# An antibody Fv against a DUF1292 domain

The surface this antibody Fv covers, on a DUF1292 domain-containing protein from Bacillales, comprises the end of a helix, an acidic loop and several neighboring strands. Hydrophobic side chains lie there among aspartates and glutamates.

Target: MTSYSREDLSWTSDLKEAFDGDVELQDEQGHAIRMELEAEFKVGEQRYAVLRRPGAAAGEHELYHVSSSTDGEISITTIEDDDEWEDISELYDECTLPEEL

Starting Fv: VH: EVQLQESGPSLVKPSQTLSLTCSVTGDSVTSHPRSWIRKFPGNKLEYMGYIYSSNILHYHPSLKSRISITRDTSKNQYYLQLNSVTTEDTATYYCARHPLDYWGQGTSVTVSS VL: DIVLTQSPATLSVTPGDSVSLSCRASQSVNNFLHWYQQKSHESPRLLIKYANQLQSGIPSRFSGSGSGTDFTLSINSVETEDFGMYFCQQSKSVSHTFGGGTKLEIK

Structure prediction before any mutation:
């Protein structure tokens, strides 16, 4: 069960301003993974990115932590806490689904 | 106020590694993705790749086996290494930041025996 | 790779003429298409970003239009300092590519 509401999510644009279409991430083995930036936002002080693999179906997105070091280096890393992942993914889905008229 | 300056050798022998430095002043090297672009004889431009962070970077597929782009935030510099060069790598090399609004002056590199 | 095809390869004009340069992409790049000028012995200079946004410091005689696969750079009343090479570049893909260029030369 999420403890969040729509008002807890604030849209951000830091990655969008740094990249145009696609981004490429390196995993710990050095393998490149091309991803499309779908959205970025924060909840409280934690920043998140929503990425999609090329050709993914609607709703098939991947949620990541976004952090900055003190010298300004941005990193995109896996969310290790499954409950956090589920709660934030649910919040994002709620905020991005079209409302019925 | 934002300036980028390439430095490195103007002549490299085939099979050696080409190493170039881009020195950045007027902003932090971490503020933008940092690119390397080269211009071949005949006015052909090739985007070689970029680095934004240790795990956010890209190399042109044709170069992926021999290119490395790295940076040193304490020196405000970033680097190109291109291994196993041939005469086909003869070009003017530029550093630039995304969205390619600031470019270095370019450095001419000849690969010759 | 997304191929950008620029035409014409060379355009010979007299100062005061108005011209249009074409860039066609092999697949949609949305609005992630940018235009550069490069004069002899100089670095490329950004003119237009995101298809139609004039870069700060660039004269208003330059403009850009188009989206998707077909893009145009227009120069109203060419001045003598405008002669040189013009390149388009796409940033939709992480593998950014440039067009082959159009040379604008004095007739």
């Amino acid at each position: 069960m999420t403890s969040y509401s729509r008002e807890d999510l604030s849209w951000t644009s830091d990655l969008k301003e740094a990249f145009d279409g696609d981004v490429e991430l390196q995993d710990e083995q050095g393998h490149a993974i091309r991803m499309e930036l779908e959205a970025e936002f924060k909840v409280g002080e934690q920043r998140y990115a929503v990425l999609r693999r090329p050709g993914a179906a609607a709703g098939e997105h991947e949620l990541y932590h976004v952090s900055s070091s003190t010298d300004g280096e941005i990193s995109i890393t896996t969310i290790e806490d499954d409950d956090e992942w589920e709660d934030i993914s649910e919040l994002y889905d709620e905020c991005t689904l079209p409302e019925e008229l | 106020e934002v300036q980028l300056q390439e430095s490195g050798p103007s002549l490299v022998k085939p099979s050696q590694t080409l190493s170039l430095t881009c020195s950045v002043t007027g902003d932090s090297v971490t503020s933008h993705p940092r690119s390397w672009i080269r211009k071949f004889p005949g006015n052909k431009l090739e985007y070689m790749g970029y680095i934004y962070s240790s795990n956010i970077l890209h190399y042109h597929p044709s170069l992926k086996s021999r290119i490395s782009i790295t940076r040193d935030t304490s020196k405000n510099q970033y680097y190109l290494q291109l291994n196993s060069v041939t005469t086909e790598d003869t070009a003017t090399y530029y550093c630039a930041r995304h969205p390619l609004d600031y470019w270095g002056q370019g450095t001419s590199v000849t690969v010759s025996s | 790779d997304i191929v950008l095809t620029q035409s014409p390869a060379t355009l010979s004009v007299t100062p005061g003429d108005s011209v249009s340069l074409s860039c066609r992409a092999s697949q949609s790049v949305n609005n992630f298409l940018h235009w550069y000028q490069q004069k002899s012995h100089e670095s490329p200079r950004l003119l237009i970003k995101y298809a139609n946004q004039l870069q700060s410091g660039i004269p208003s005689r330059f403009s850009g239009s188009g989206s998707g696969t077909d893009f145009t750079l227009s120069i109203n009343s060419v001045e003598t300092e405008d002669f040189g090479m013009y390149f388009c570049q796409q940033s939709k893909s992480v593998s950014h590519t440039f067009g082959g260029g159009t040379k604008l030369e004095i007739k």

All structures here are modeled, and every effect on binding is a prediction rather than a measurement.

Binder residues carry H: (heavy) or L: (light) and are numbered sequentially along each chain; target residues have no prefix. Initially, heavy CDR2 covers F19, Q26 and the strand around I74, while the light chain meets the D20–D22 loop. Each design mutates the best one so far, called the template.

## Design 1

Engineered into the template, H:S53Y + H:S54F is predicted to loosen binding greatly. In the template, these CDR2 serines hydrogen-bond to the I74 backbone and E73, respectively. Two aromatic rings may crowd that close approach, but the variant has no reliable pose to confirm it.

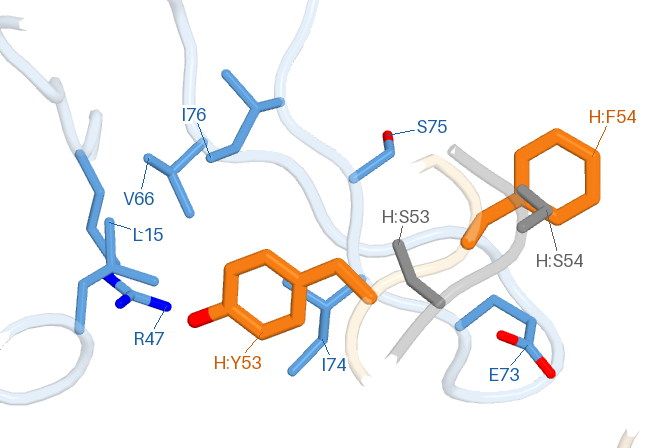
H:S53Y + H:S54F near E73 and I74, with old side chains gray, new ones orange and target residues blue. Only one of the repeated predictions is pictured each time, with dashes for its possible hydrogen bonds; a bond that most other predictions lack is treated as absent in the text.

## Design 2

The H:Y50A + H:N55T variant is predicted to bind more weakly than the template. Alanine gives up the tyrosine's packing against F19. Threonine only grazes I74 and S75, whereas asparagine bonded to the Q26 and I76 backbones. Either loss could matter.

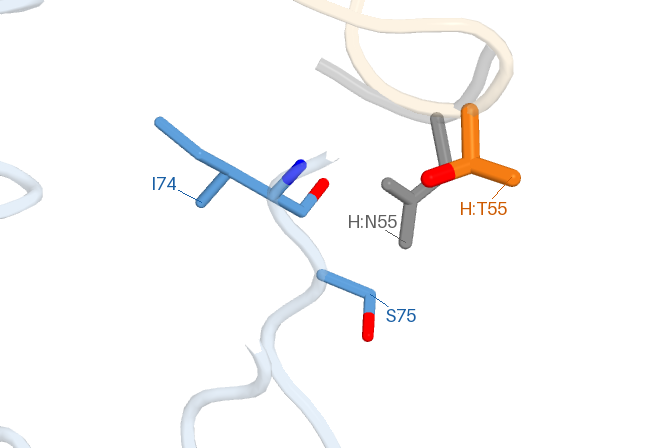
H:N55T beside I74 and S75, with the old binder overlaid on the new pose.

## Design 3

Taken together, H:H58Y + H:Y59R + L:Y50M + L:K92G appear to disfavor binding in the model. H:Y58 and L:M50 still lie against E24 and D20 but lose their predecessors' hydrogen bonds to them. L:G92 drops the backbone pairing with D22, and H:R59 remains peripheral. Packing seems a poor substitute for polar partners here.

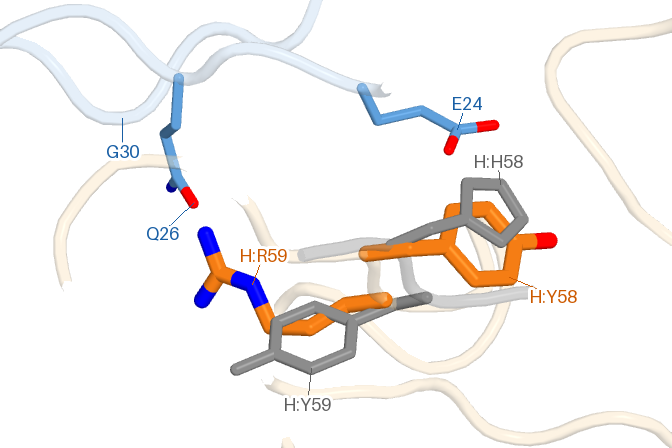
H:H58Y + H:Y59R near E24, Q26 and G30.

## Design 4

What H:N55D + H:L57P + L:Y50L + L:S93D produces is much weaker predicted binding. No dependable pose emerges. Proline lacks the backbone NH that H:L57 may donate to Q26, leucine cannot hydrogen-bond to D20 as L:Y50 does, and two added carboxylates approach an already acidic surface.

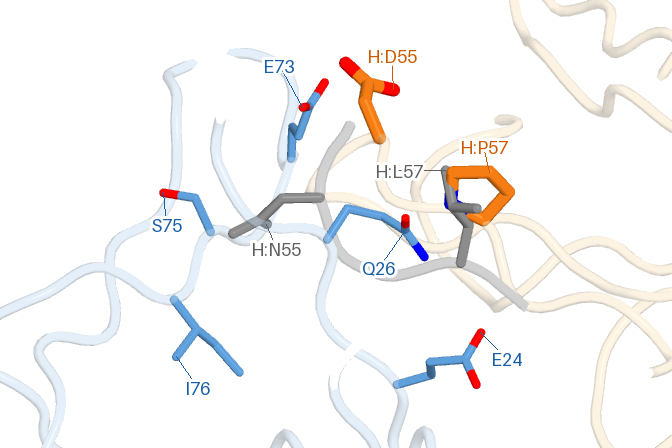
H:N55D + H:L57P overlaid on the template pose near Q26, E73 and I76.

## Design 5

The binder bearing H:S53P + H:L57Y + H:H98Y + L:F32W is expected to engage the target far less tightly than the template. Its placement is uncertain. H:H98 and L:F32 flank D20, so enlarging both may crowd the loop, while proline removes the serine hydroxyl that bonds to I74.

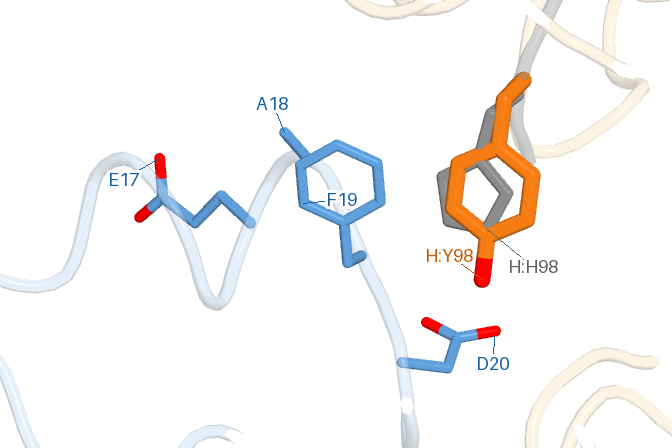
H:H98Y overlaid on the template pose beside A18, F19 and D20.

## Design 6

The computed effect of H:Y52F + H:H58R + H:H98R + L:F32N is a large drop in binding. Arginines might seem suited to E24 and D20, but they replace histidines already hydrogen-bonded there, and the ring against D20 and G21 disappears. Without a credible pose, the cause stays open.

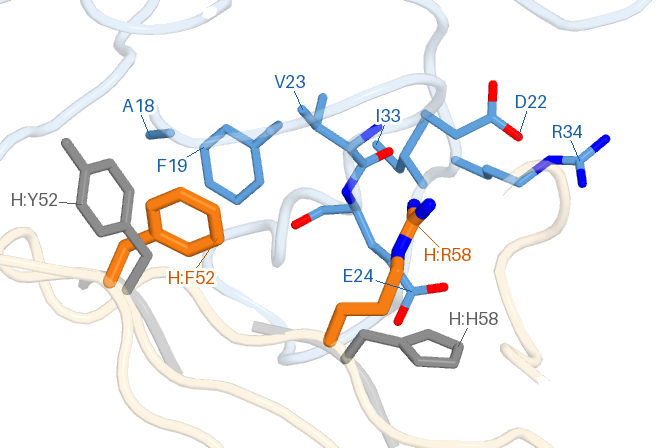
H:Y52F + H:H58R overlaid on the template pose near F19 and E24.

## Design 7

Introduced into the template, H:Y52F + L:V94A sharply loosens predicted binding. H:Y52, which rests on A18, F19 and I74, loses only its hydroxyl. L:V94, against D22, V23 and R34, loses two methyl groups. These modest deletions leave no trustworthy pose, and their effects cannot be separated.

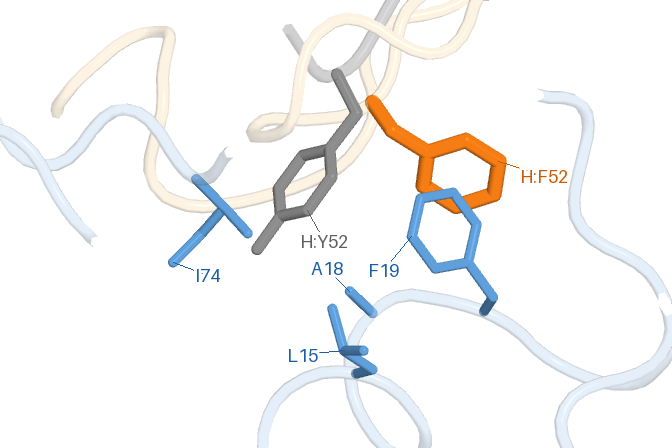
H:Y52F overlaid on the template pose among A18, F19 and I74.

## Design 8

The H:S31Q + H:S54G + H:L57F variant is expected to bind more strongly, and it becomes the template. H:F57 keeps leucine's contacts with Q26, H:Q31 brushes D71, and glycine surrenders the hydrogen bonds to E73. Meanwhile H:Y52 gains packing on E73 and a hydrogen bond to the I74 backbone. The benefit may come from CDR2 settling differently.

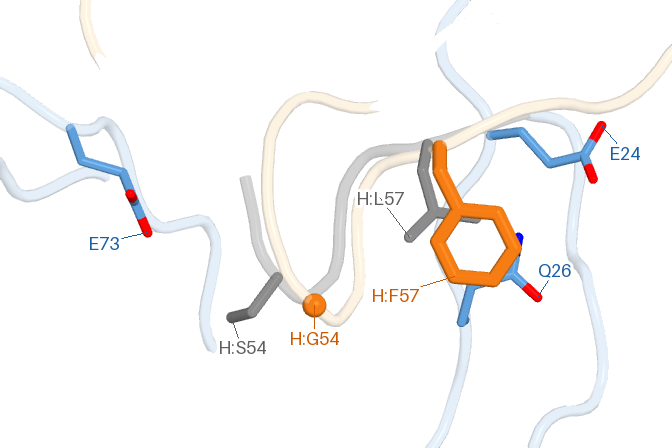
H:S54G + H:L57F near E24, Q26 and E73.

## Design 9

As a pair, H:H98V + L:V94R appear to disfavor binding strongly in the model. Valine cannot reproduce the histidine's hydrogen bonds to D20 and the E17 backbone. The Fv adopts another pose, with L:R94 leaving the D22–E24 region for D82 and W85. Its new salt bridge apparently cannot repay the lost site.

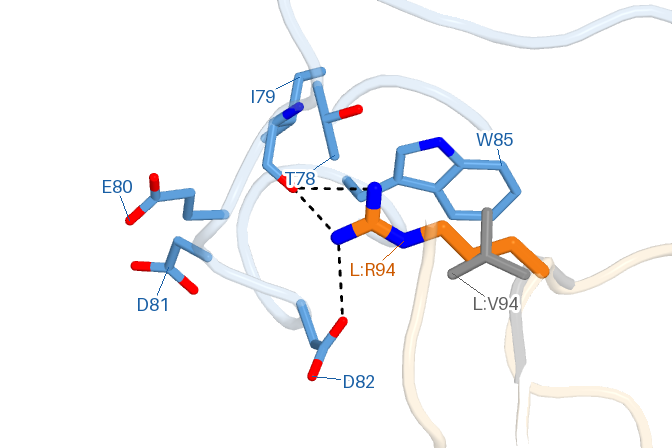
L:V94R near I79, D82 and W85, with the old binder overlaid on the new pose.

## Design 10

What H:P33L + H:R34W + H:I56L + L:Q55N yields is tighter predicted binding, and all four mutations carry forward. H:L33 keeps contact with F19 but leaves A18, while H:L56 packs against F19 and I76 instead of F19 and L25. H:N55 lets go of Q26. The leucines may fit the hydrophobic patch better, although H:W34 and L:N55, with no steady target contact, could act indirectly.

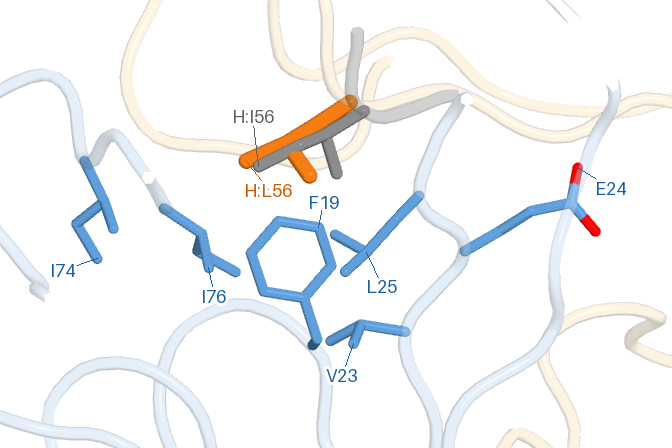
H:I56L among F19, L25 and I76.

## Design 11

The binder bearing H:Y50R + H:Y52N + H:L56F + L:S91F is predicted to hold the target much less tightly. Three residues covering F19 change, and a hydrogen bond to D20 goes. In the resulting new pose, H:R50 pairs with D20 and D22, H:F56 moves to E24 and R34, and L:F91 meets K16. Charge pairing seems unable to replace the hydrophobic fit.

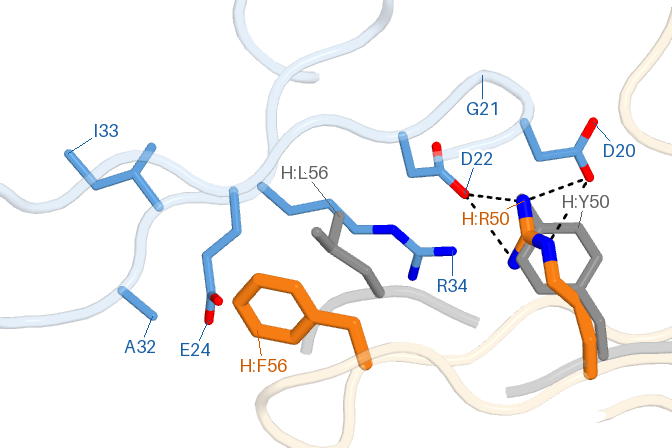
H:Y50R + H:L56F near D20, D22, E24 and R34, with the old binder overlaid on the new pose.

## Design 12

The modeled effect of H:L56E + L:Y50R is greatly reduced binding. Glutamate abandons F19 and I76 for L25, bringing charge into a nonpolar patch. Arginine exchanges the tyrosine's hydrogen bond for salt bridges with E17 and D20, but also approaches the like-charged K16. Both placements plausibly carry a cost.

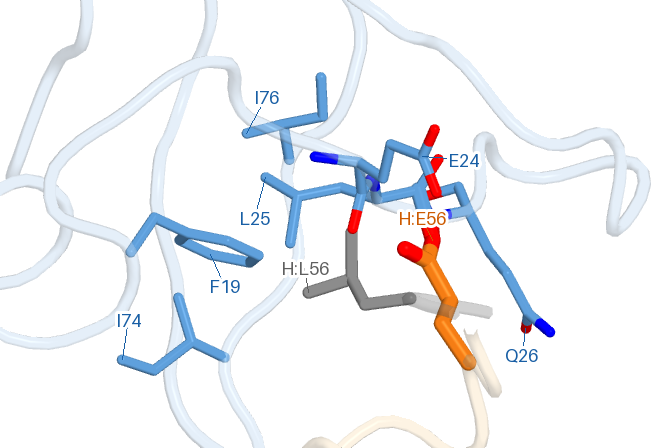
H:L56E near F19, L25 and I76.

## Design 13

Built into the template, H:S53K + H:L56Y + L:S91R + L:V94Y is expected to weaken binding severely. All four side chains grow, at positions contacting E73, F19, D20 and V23, respectively. Crowding may outweigh any attraction to the acids, though the pose is too uncertain to tell.

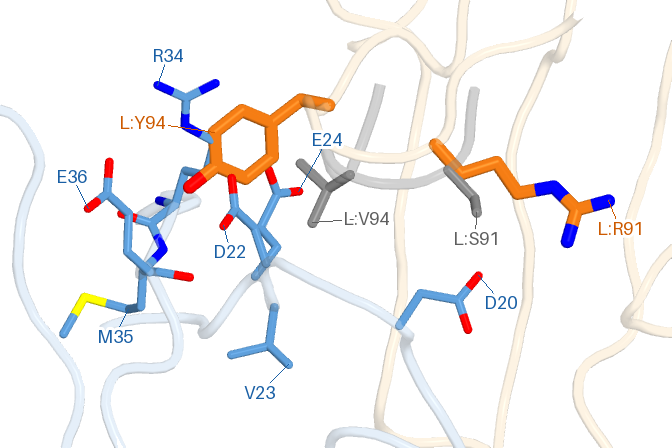
L:S91R + L:V94Y overlaid on the template pose near D20, D22 and R34.

## Design 14

The L:S93K + L:V94L variant is predicted to show stronger binding, and it takes over as template. Where serine barely reached the target, lysine forms a salt bridge with E36. Leucine retains packing against D22, V23 and R34 and adds a backbone hydrogen bond to D22. These CDR3 gains seem to outweigh the loss of a salt bridge between L:K92 and D22.

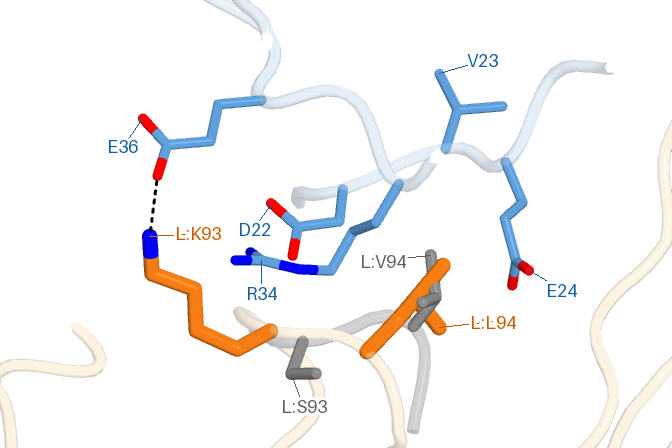
L:S93K + L:V94L beside D22, V23, R34 and E36.

## Design 15

In combination, H:S53G + L:F32L + L:L94F appear to disfavor binding heavily in the model. Glycine scarcely contacts E73, and L:L32 keeps D20 but loses K16. L:F94 bonds through its backbone to R34 yet forfeits the leucine's packing and its bond to D22, suggesting that a ring fits poorly.

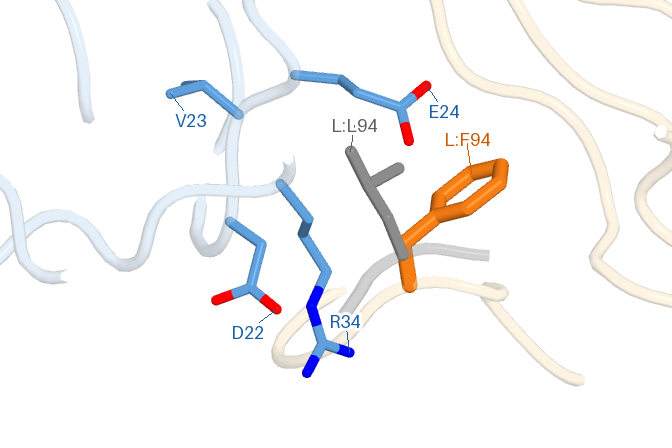
L:L94F near D22, V23 and R34.

## Design 16

What H:Q31S + H:L56I + H:F57L + L:L94V produces is far weaker predicted binding. These reversions restore contacts with Q26 but lose the glutamine's hold on D71 and G72, the packing on I76 and the backbone bond to D22. The L:K93–E36 salt bridge also breaks. Regaining Q26 seems insufficient compensation.

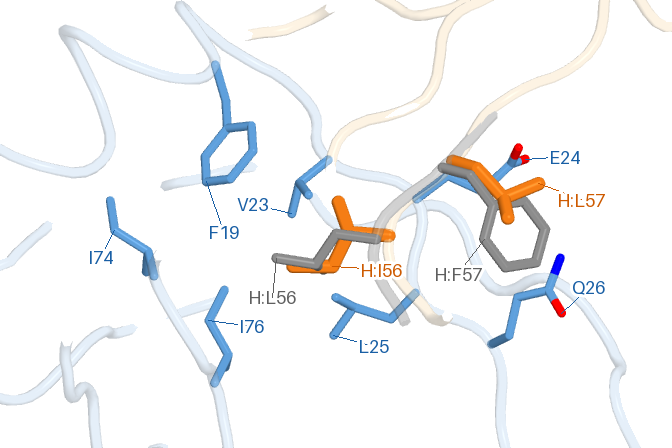
H:L56I + H:F57L near F19, L25, Q26 and I76.

## Design 17

The binder bearing H:L33I + H:Y52F + H:N55D is computed to engage the target far less tightly. H:I33 and H:F52 both still cover F19, but phenylalanine has no hydroxyl to bond with the I74 backbone. H:D55 sits near E73, where repulsion is likely, and H:Q31 loses D71 and G72.

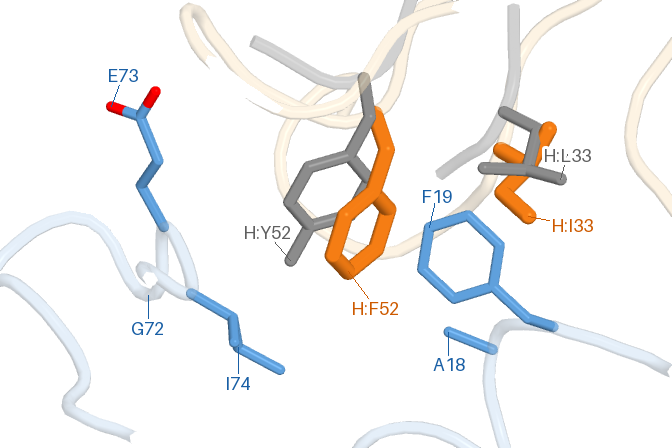
H:L33I + H:Y52F around A18, F19 and I74.

## Design 18

The predicted effect of H:Y52N + H:L56F is a steep fall in binding, with no convincing pose. Asparagine removes the ring spanning F19, E73 and I74, while phenylalanine adds bulk between F19 and I76. The same pair occurs in design 11, suggesting that it suffices to unseat the Fv.

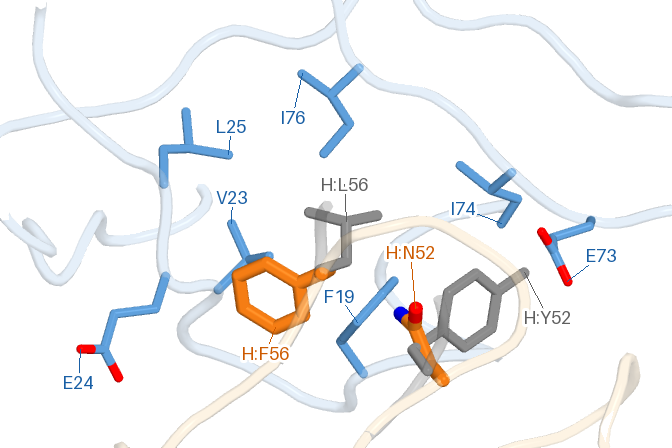
H:Y52N + H:L56F overlaid on the template pose near F19, I74 and I76.

## What the target asks of a binder

Design 14 is the best overall, with a confidently modeled interface and much stronger predicted binding than the starting Fv. It carries H:S31Q + H:P33L + H:R34W + H:S54G + H:I56L + H:L57F + L:Q55N + L:S93K + L:V94L.

Final Fv: VH: EVQLQESGPSLVKPSQTLSLTCSVTGDSVTQHLWSWIRKFPGNKLEYMGYIYSGNLFHYHPSLKSRISITRDTSKNQYYLQLNSVTTEDTATYYCARHPLDYWGQGTSVTVSS VL: DIVLTQSPATLSVTPGDSVSLSCRASQSVNNFLHWYQQKSHESPRLLIKYANQLNSGIPSRFSGSGSGTDFTLSINSVETEDFGMYFCQQSKKLSHTFGGGTKLEIK

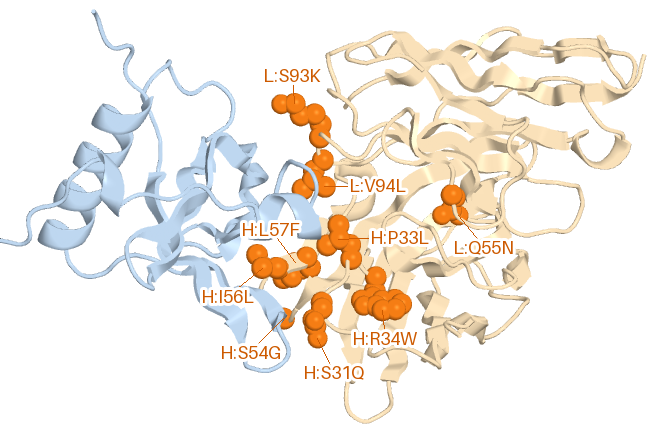
The final complex, with the target pale blue, the binder pale orange and mutated side chains as orange spheres.

No mutation is tested alone, so individual preferences are inferences. The predictions favor a hydrophobic cover for F19, made from leucines at H:33 and H:56 and tyrosines at H:50 and H:52. The latter tyrosine also bonds to the I74 backbone, and every design replacing it fares much worse in the models.

Around that core, the predictions favor precisely placed polar groups: H:H98, L:Y50 and L:S91 at D20, with L:F32 packed alongside; H:H58 at E24; and H:Q31 at the D71 backbone. E73 suits a small serine at H:53 and the charge of H:R71. Light CDR3 does best with backbone bonds to D22, leucine at L:94 and lysine at L:93 reaching E36.

They argue against aromatic or charged residues at H:56, rings at L:94, added carboxylates near the target's acids, and arginines that displace established hydrogen bonds or packing. Even on this acidic surface, positive charge seems useful only where it fits.